Redesigning a minibinder against CutA, step by step

The starting design was a 75-residue helical minibinder that lay with its second and third helices and its C-terminal tail against the bacterial divalent-cation tolerance protein CutA. All structures and binding outcomes here came from computer prediction, and none was measured.

Target sequence: MSAVAVFITAANAREARRLATALVAERLAACVTDAGVVHSVYRWKGRVERARERLLIAKTRRARLAALVARVKTLHSYDVPEAVALPIVGGNPAYLTWVERETDQRATVPSTRRGVSRAADRAATFSITRRPSSSSRNRG

Starting binder: DDENRRRKIEIVIELLILARMLRRARRRGEERLARAIADIIMEKLDELEEIDPDGEFEDIADDVQDLVNAVMPRR

Predicted starting complex, target first:
Amino acid sequence: MSAVAVFITAANAREARRLATALVAERLAACVTDAGVVHSVYRWKGRVERARERLLIAKTRRARLAALVARVKTLHSYDVPEAVALPIVGGNPAYLTWVERETDQRATVPSTRRGVSRAADRAATFSITRRPSSSSRNRG
Amino acid sequence: DDENRRRKIEIVIELLILARMLRRARRRGEERLARAIADIIMEKLDELEEIDPDGEFEDIADDVQDLVNAVMPRR
């Protein structure tokens, strides 16, 4: 299995947050980093245009990429949203194994079928709080 | 700090004034003026982002960003 980093731009902070939350909660990405404001220059209808956007970087398995892109298209305010993947050629094995585990569709089981706690546990804050990258270990 | 808080409030006030100007320019069909105002707004939103890392004014900034997005051609 291989991992990919997916670059996604969002129209504002609310959209970025909505995208990041949905992708992680639905196990389409193990992690989505909000890298902040970026400025894009692009050609549109014969003119060079500019946009102020937010950059997200999702980490997921290659096998989930098509589903991730489809979900971004559903949630995004743009007609042609940016969702572009680059292969992760290597890295910390424990982190990459975690990425694979958290995006395994067969590992997602409705809570009612397993006789375990509510579907809200499935919202994955438990998994997010264990990641090595951002906020989870620190309670300030 | 006190100076940083004062600057954030100043930018927010400036953004609200610029947003009113942008809405008026749009109603009047003044495309060149509207785009010029939007450019200024984008620069001030960048400054606010730098000094407001905790997002105290994120909702206001997003509302103003949405107004800019409505003026600019979209993909």

Binder helix 2 rested on the target's strands around His39 and Arg52. Helix 3 presented acidic side chains to the target's Asn12 to Arg17 stretch, and the tail reached the target's Tyr42, Trp44 and Tyr78. Each step made a few replacements in the working design, meaning the best one so far.

A first pass with E58A+D62Q+N69F seemed to hurt predicted binding badly. The variant could not be placed reliably on the target. Binder Glu58 had formed a salt bridge with target Arg17, while binder Asp62 had paired with target Arg14 and hydrogen-bonded to the backbone of Ala13 and Arg14. Removing both charges probably mattered more than changing binder Asn69, which only grazed target Ala11.

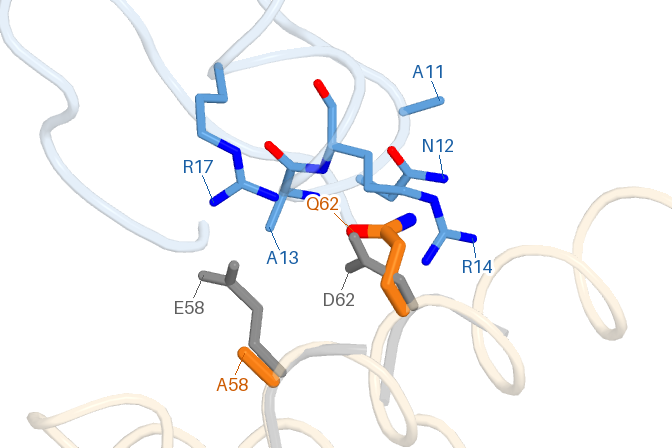
D62Q and E58A overlaid near target Asn12, Ala13, Arg14 and Arg17, with old side chains gray, new ones orange and target residues blue. Throughout, dashed lines are the polar contacts of just the one model drawn; the text counts only contacts that most of the models share.

The L45E+D63Q+P73D variant was built from the unchanged start and was predicted to be the weaker binder, with no dependable placement. Binder Leu45 had leaned on target Arg52, Asp63 had paired with target Arg14, and Pro73 had touched target Glu49. An aspartate beside that glutamate might have been repelled, though any of the replacements could have been responsible.

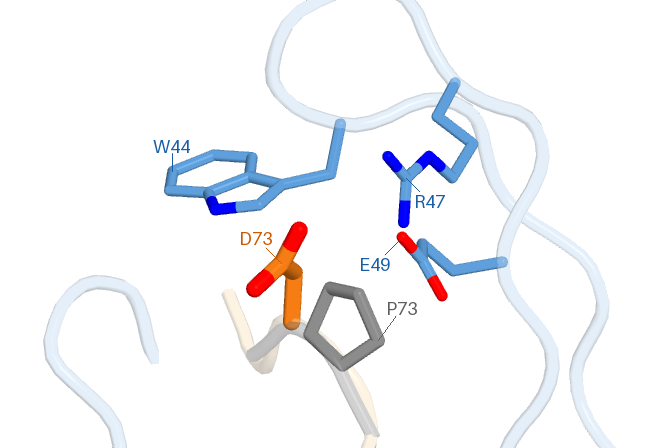
P73D beside target Trp44, Arg47 and Glu49.

Predicted binding for Q65W+D66Q+R75L fell far short of the working design, and its position was uncertain. Binder Gln65 had hydrogen-bonded to target Arg52, and Asp66 had engaged target Asn12 and Arg14. Binder Arg75 had lain against the target's Tyr42, Trp44 and Tyr78 while pairing with Glu53. Leucine could offer those rings a greasy surface, but had no charge for the glutamate.

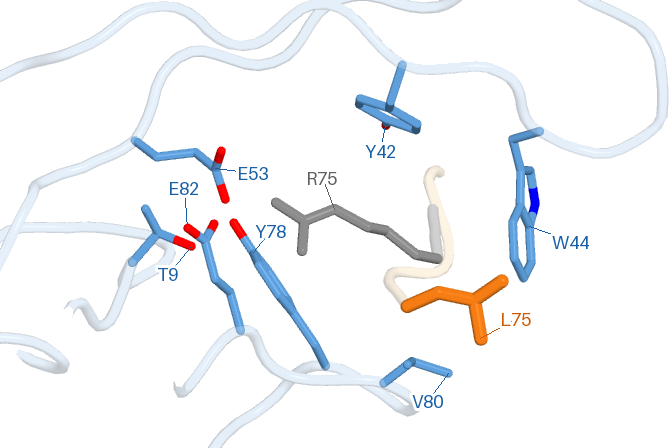
R75L overlaid among target Tyr42, Trp44, Glu53, Tyr78 and Glu82.

For D46N+E49D+M72Q, the computed result was a large loss, without a trustworthy complex. Binder Asp46 had linked target His39 and Arg52, while binder Glu49 had covered target Val37 and paired with Arg54. Asparagine removed one charge and aspartate shortened the reach of the other, so even these conservative changes may have broken salt bridges. Binder Met72 had only brushed target Arg50.

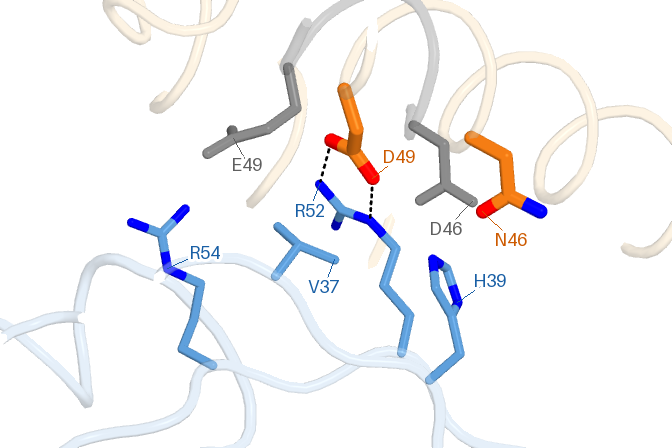
E49D and D46N near target Val37, His39, Arg52 and Arg54.

Trying E31R+M42W+R74P seemed to help predicted binding. Binder Met42 had touched only target Arg52, whereas tryptophan spread across His39, Arg50, Ala51 and Arg52. A broad ring suits such a patch because it can lie along arginine side chains. Binder Pro74 traded a backbone hydrogen bond to target Trp44 for contact with Tyr78, and the backbone bond to target Tyr42 passed from binder Pro73 to Arg75.

Less favorably, the new binder Arg31 sat near the like-charged target Arg47, and binder Arg35 lost its salt bridge to target Glu49. The tryptophan looked the likeliest source of the gain, but it was not tested alone. All three replacements entered the working design.

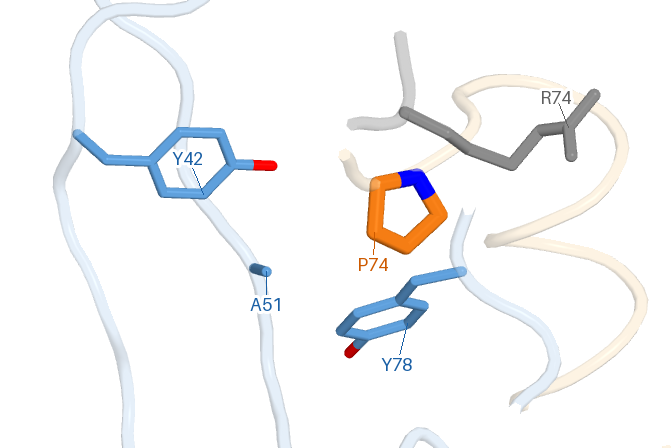
R74P near target Tyr42, Ala51 and Tyr78.

Built on that design, E30N+A70F was modelled as the stronger binder and was also kept. Neither binder position, 30 in a loop or 70 in helix 3, touched the target steadily before or after, and binder Gln65 even lost a hydrogen bond to the backbone of target Arg52. The contacts did not explain the gain.

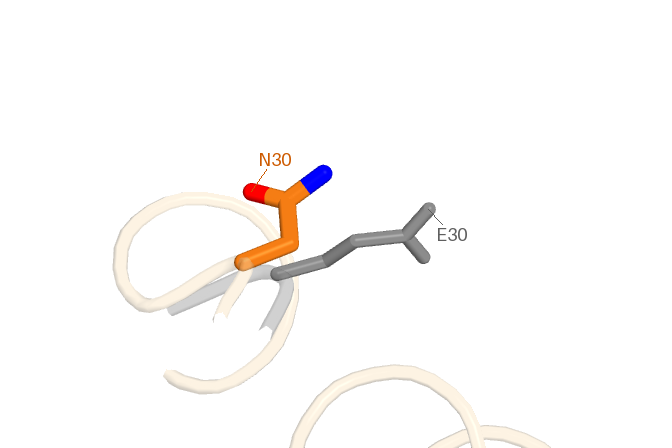
E30N, with no target residue close enough to draw.

The E49D+D59Q+Q65V variant greatly underperformed the working design in predicted binding and found no convincing fit. It shortened binder Glu49 again, removed the charge by which binder Asp59 paired with target Arg14, and replaced Gln65 with a side chain unable to hydrogen-bond to target Arg52. Both variants carrying E49D did poorly, but each had other plausible causes.

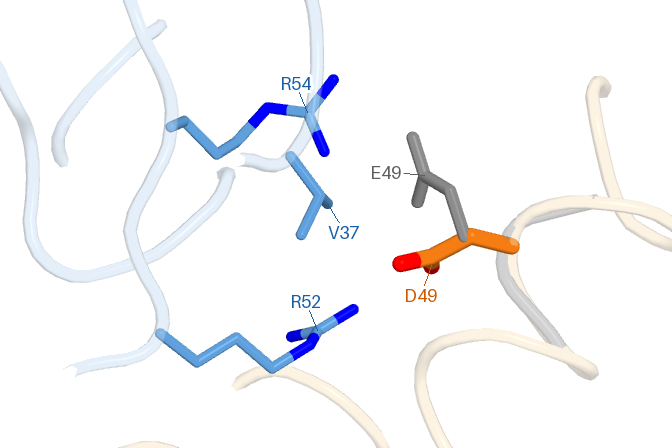
E49D overlaid near target Val37, Arg52 and Arg54.

With E58Y+R75V, the prediction was a steep loss, and the binder's placement was unreliable. By then binder Arg75 was hydrogen-bonding to target Thr9, pairing with Glu53 and Glu82, and making backbone bonds to Asp79 and Val80, all while nestled among the aromatic rings. Valine lacked both the length and the charge for this site, and tyrosine could not reproduce binder Glu58's salt bridge to target Arg17.

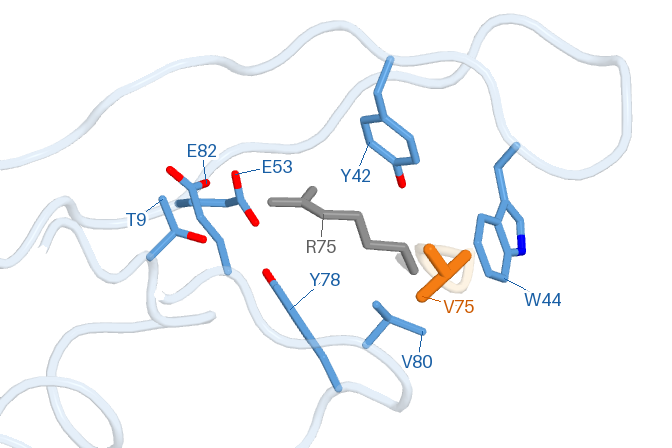
R75V among target Thr9, Tyr42, Trp44, Glu53, Tyr78 and Glu82.

The R35K+Q65T step appeared to hurt predicted binding. Binder residue 35 had sat near the like-charged target Arg50, and as lysine it reached target Glu49 and the backbone of Val48. Binder Arg31 also paired with that glutamate. However, binder Thr65 touched target Asn12 instead of bonding to Arg52, and binder Trp42 lost target His39, Arg50 and Ala51. The new salt bridges apparently could not compensate for the loosened center.

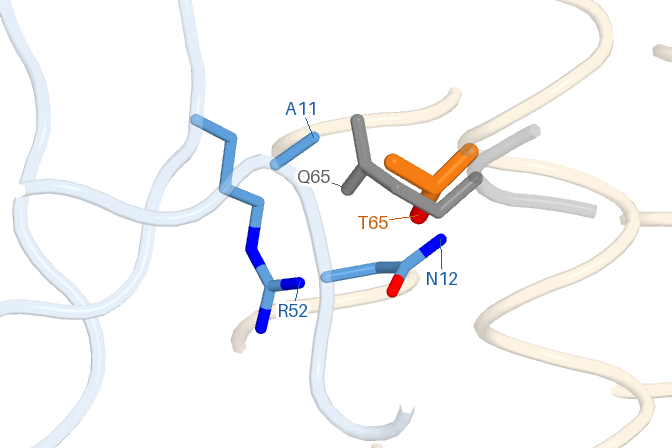
Q65T near target Ala11, Asn12 and Arg52.

Made from the same working design, E49Y+D66N+P74R came out as a much weaker binder in the model, with no clear docking position. It removed the binder charges that had met target Arg54 and Arg14, and swapped out the proline resting on target Tyr78. Arginine at 74 had been compatible with the starting complex, so the lost acids were the more natural suspects.

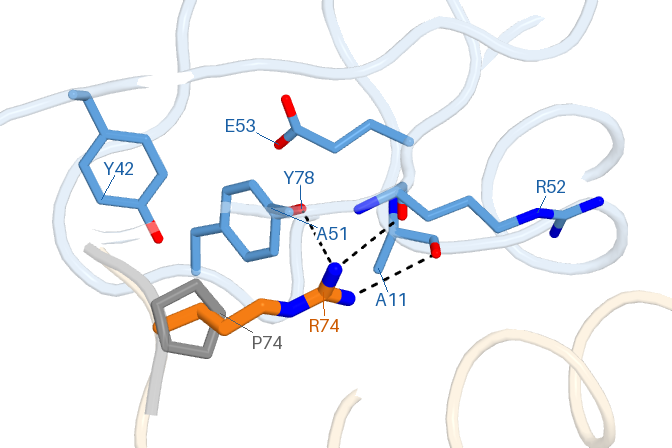
P74R near target Tyr42, Ala51, Arg52 and Tyr78.

Predicted binding of R35A+D39N+R75Q trailed the working design by a wide margin. Binder Gln75 still touched target Tyr42 and Trp44, but lost Tyr78, the salt bridges and the bonds to Thr9, Asp79 and Val80. Binder Asn39 only skimmed target Arg50, where aspartate had formed a salt bridge, and binder Trp42 slipped off target His39. Any relief from removing binder Arg35's repulsion with Arg50 was evidently outweighed.

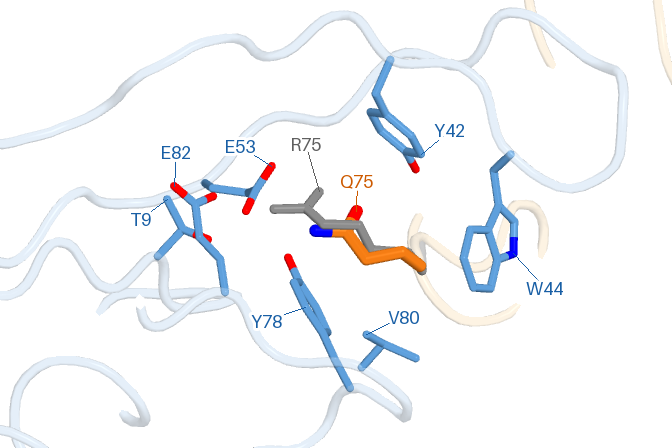
R75Q among target Tyr42, Trp44, Glu53, Tyr78 and Glu82.

The computed outcome for E58L+D62M was a heavy loss, and the complex could not be modelled with confidence. This step changed only the two binder acids that had been neutralized in the first step. Hydrophobic side chains could neither pair with target Arg17 nor accept hydrogen bonds from the backbone of Ala13 and Arg14. That supported the importance of the pair without showing which mattered more.

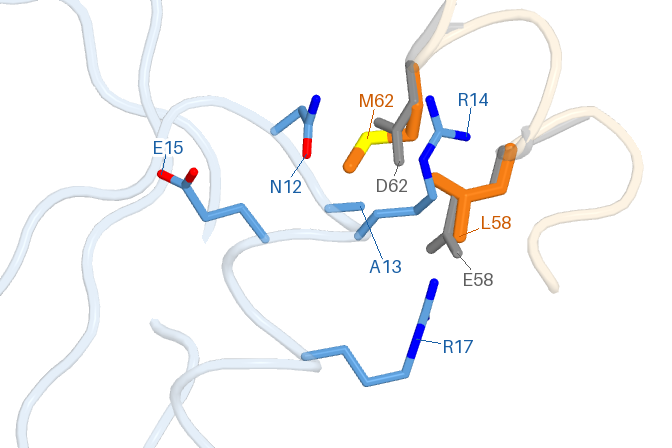
D62M and E58L overlaid near target Asn12, Ala13, Arg14 and Arg17.

A pass with I40E+W42F+K44R looked neutral for predicted binding, so the working design stayed. Binder Phe42 retained target His39, Ala51 and Arg52 but lost Arg50, while binder positions 40 and 44 had no steady contact either way. Binder Arg31 gained target Arg47 and Glu49, Arg35 bonded to the backbone of target Arg50, and Asp62 lost its salt bridge to target Arg14. Phenylalanine seemed an adequate substitute, at least in this company.

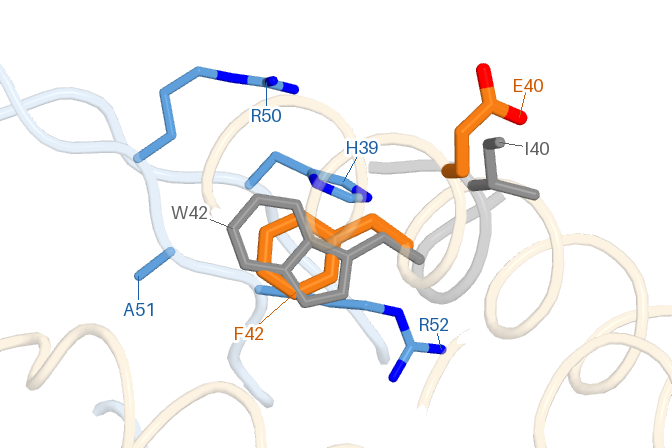
W42F and I40E, with target His39, Arg50, Ala51 and Arg52.

The R32E+P53G+M72F variant was predicted to bind more strongly and became the working design. None of these binder positions held a steady target contact before or after, though binder Gln65 regained its hydrogen bond to the backbone of target Arg52. The replacements may have adjusted how the helices sat, but the contacts offered little explanation.

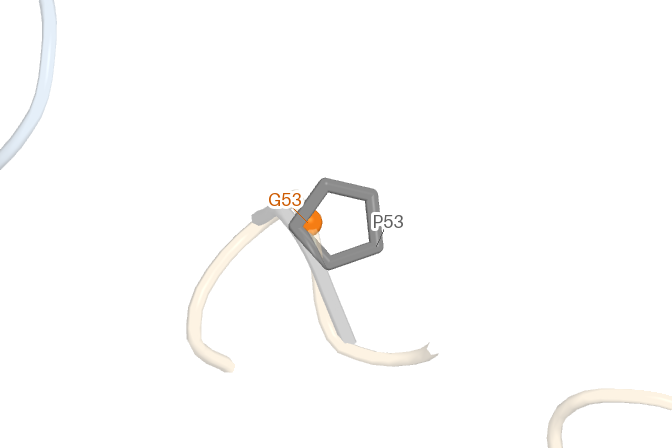
An overlay of P53G, with no target residue near enough to show.

In predicted binding, L45R+D59N+P74Q fell well below the new working design. Binder Arg45 still touched target Arg52, but put like charges together and lost the backbone hydrogen bond present with leucine. Nearby, binder Trp42 and Asp46 lost their packing against target His39, and binder Glu49 left target Val37, suggesting that helix 2 had shifted. Binder Asn59 lost a backbone bond to target Arg14, while Gln74 kept target Tyr78.

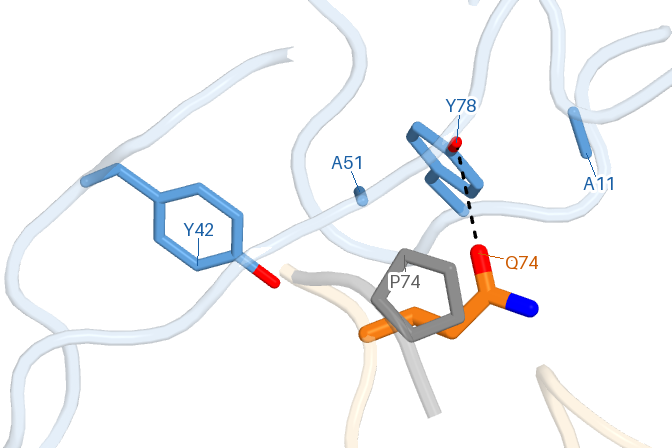
P74Q near target Ala11, Tyr42, Ala51 and Tyr78.

For W42H+P74Q, the model gave a loss relative to the working design. Binder His42 touched only target Arg52, as the original methionine had. Binder Asp46 stopped packing against target His39, Gln65 lost its bond to the Arg52 backbone, and Arg75 lost target Thr9. Binder Gln74 kept target Tyr78 and added a hydrogen bond to Tyr42, so the small, polar ring at 42 seemed the likelier cause, although P74Q was never tested alone.

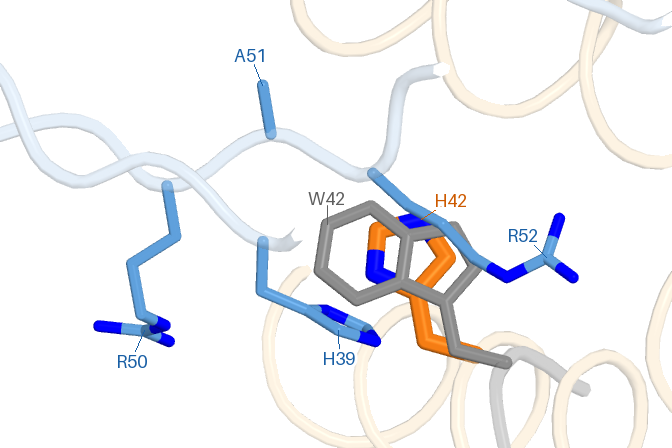
W42H against target His39, Arg50, Ala51 and Arg52.

The best design overall therefore carried E30N+E31R+R32E+M42W+P53G+A70F+M72F+R74P. It was predicted to bind far better than the start, with a confidently modelled interface.

Final binder: DDENRRRKIEIVIELLILARMLRRARRRGNRELARAIADIIWEKLDELEEIDGDGEFEDIADDVQDLVNFVFPPR

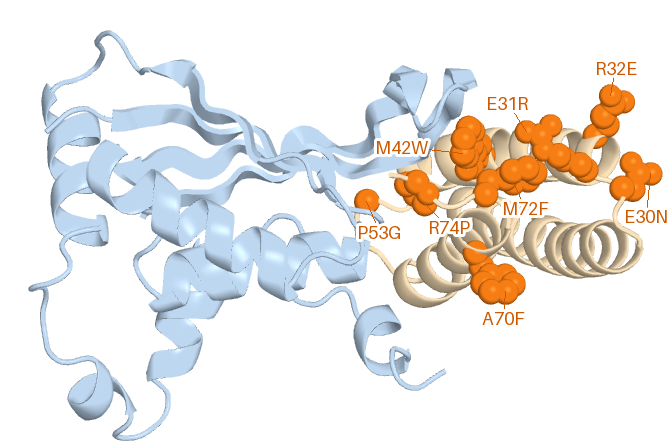
The whole final complex, with the target pale blue, the binder pale orange and side chains that differ from the start as orange spheres.

The predictions favored an acidic binder face against this arginine-rich target: Glu58 for target Arg17, Asp62 for the Ala13 and Arg14 backbone, Asp63 and Asp66 for Arg14, Asp39 for Arg50, Asp46 for His39 and Arg52, and Glu49 for Arg54. Around target Arg52, they favored a large aromatic at binder position 42, either tryptophan or phenylalanine, together with Leu45 and a hydrogen-bonding Gln65. In the tail, they favored the long, positive Arg75 for the target's aromatic and acidic pocket, with Pro74 beside it.

The changes to avoid were neutralizing or shortening the interface acids, putting a charge at binder position 45 or a small polar ring at 42, and replacing Gln65 or Arg75. Because replacements always came in groups, these preferences were inferred from combinations, and some predicted gains arose at positions that made no steady contact with the target.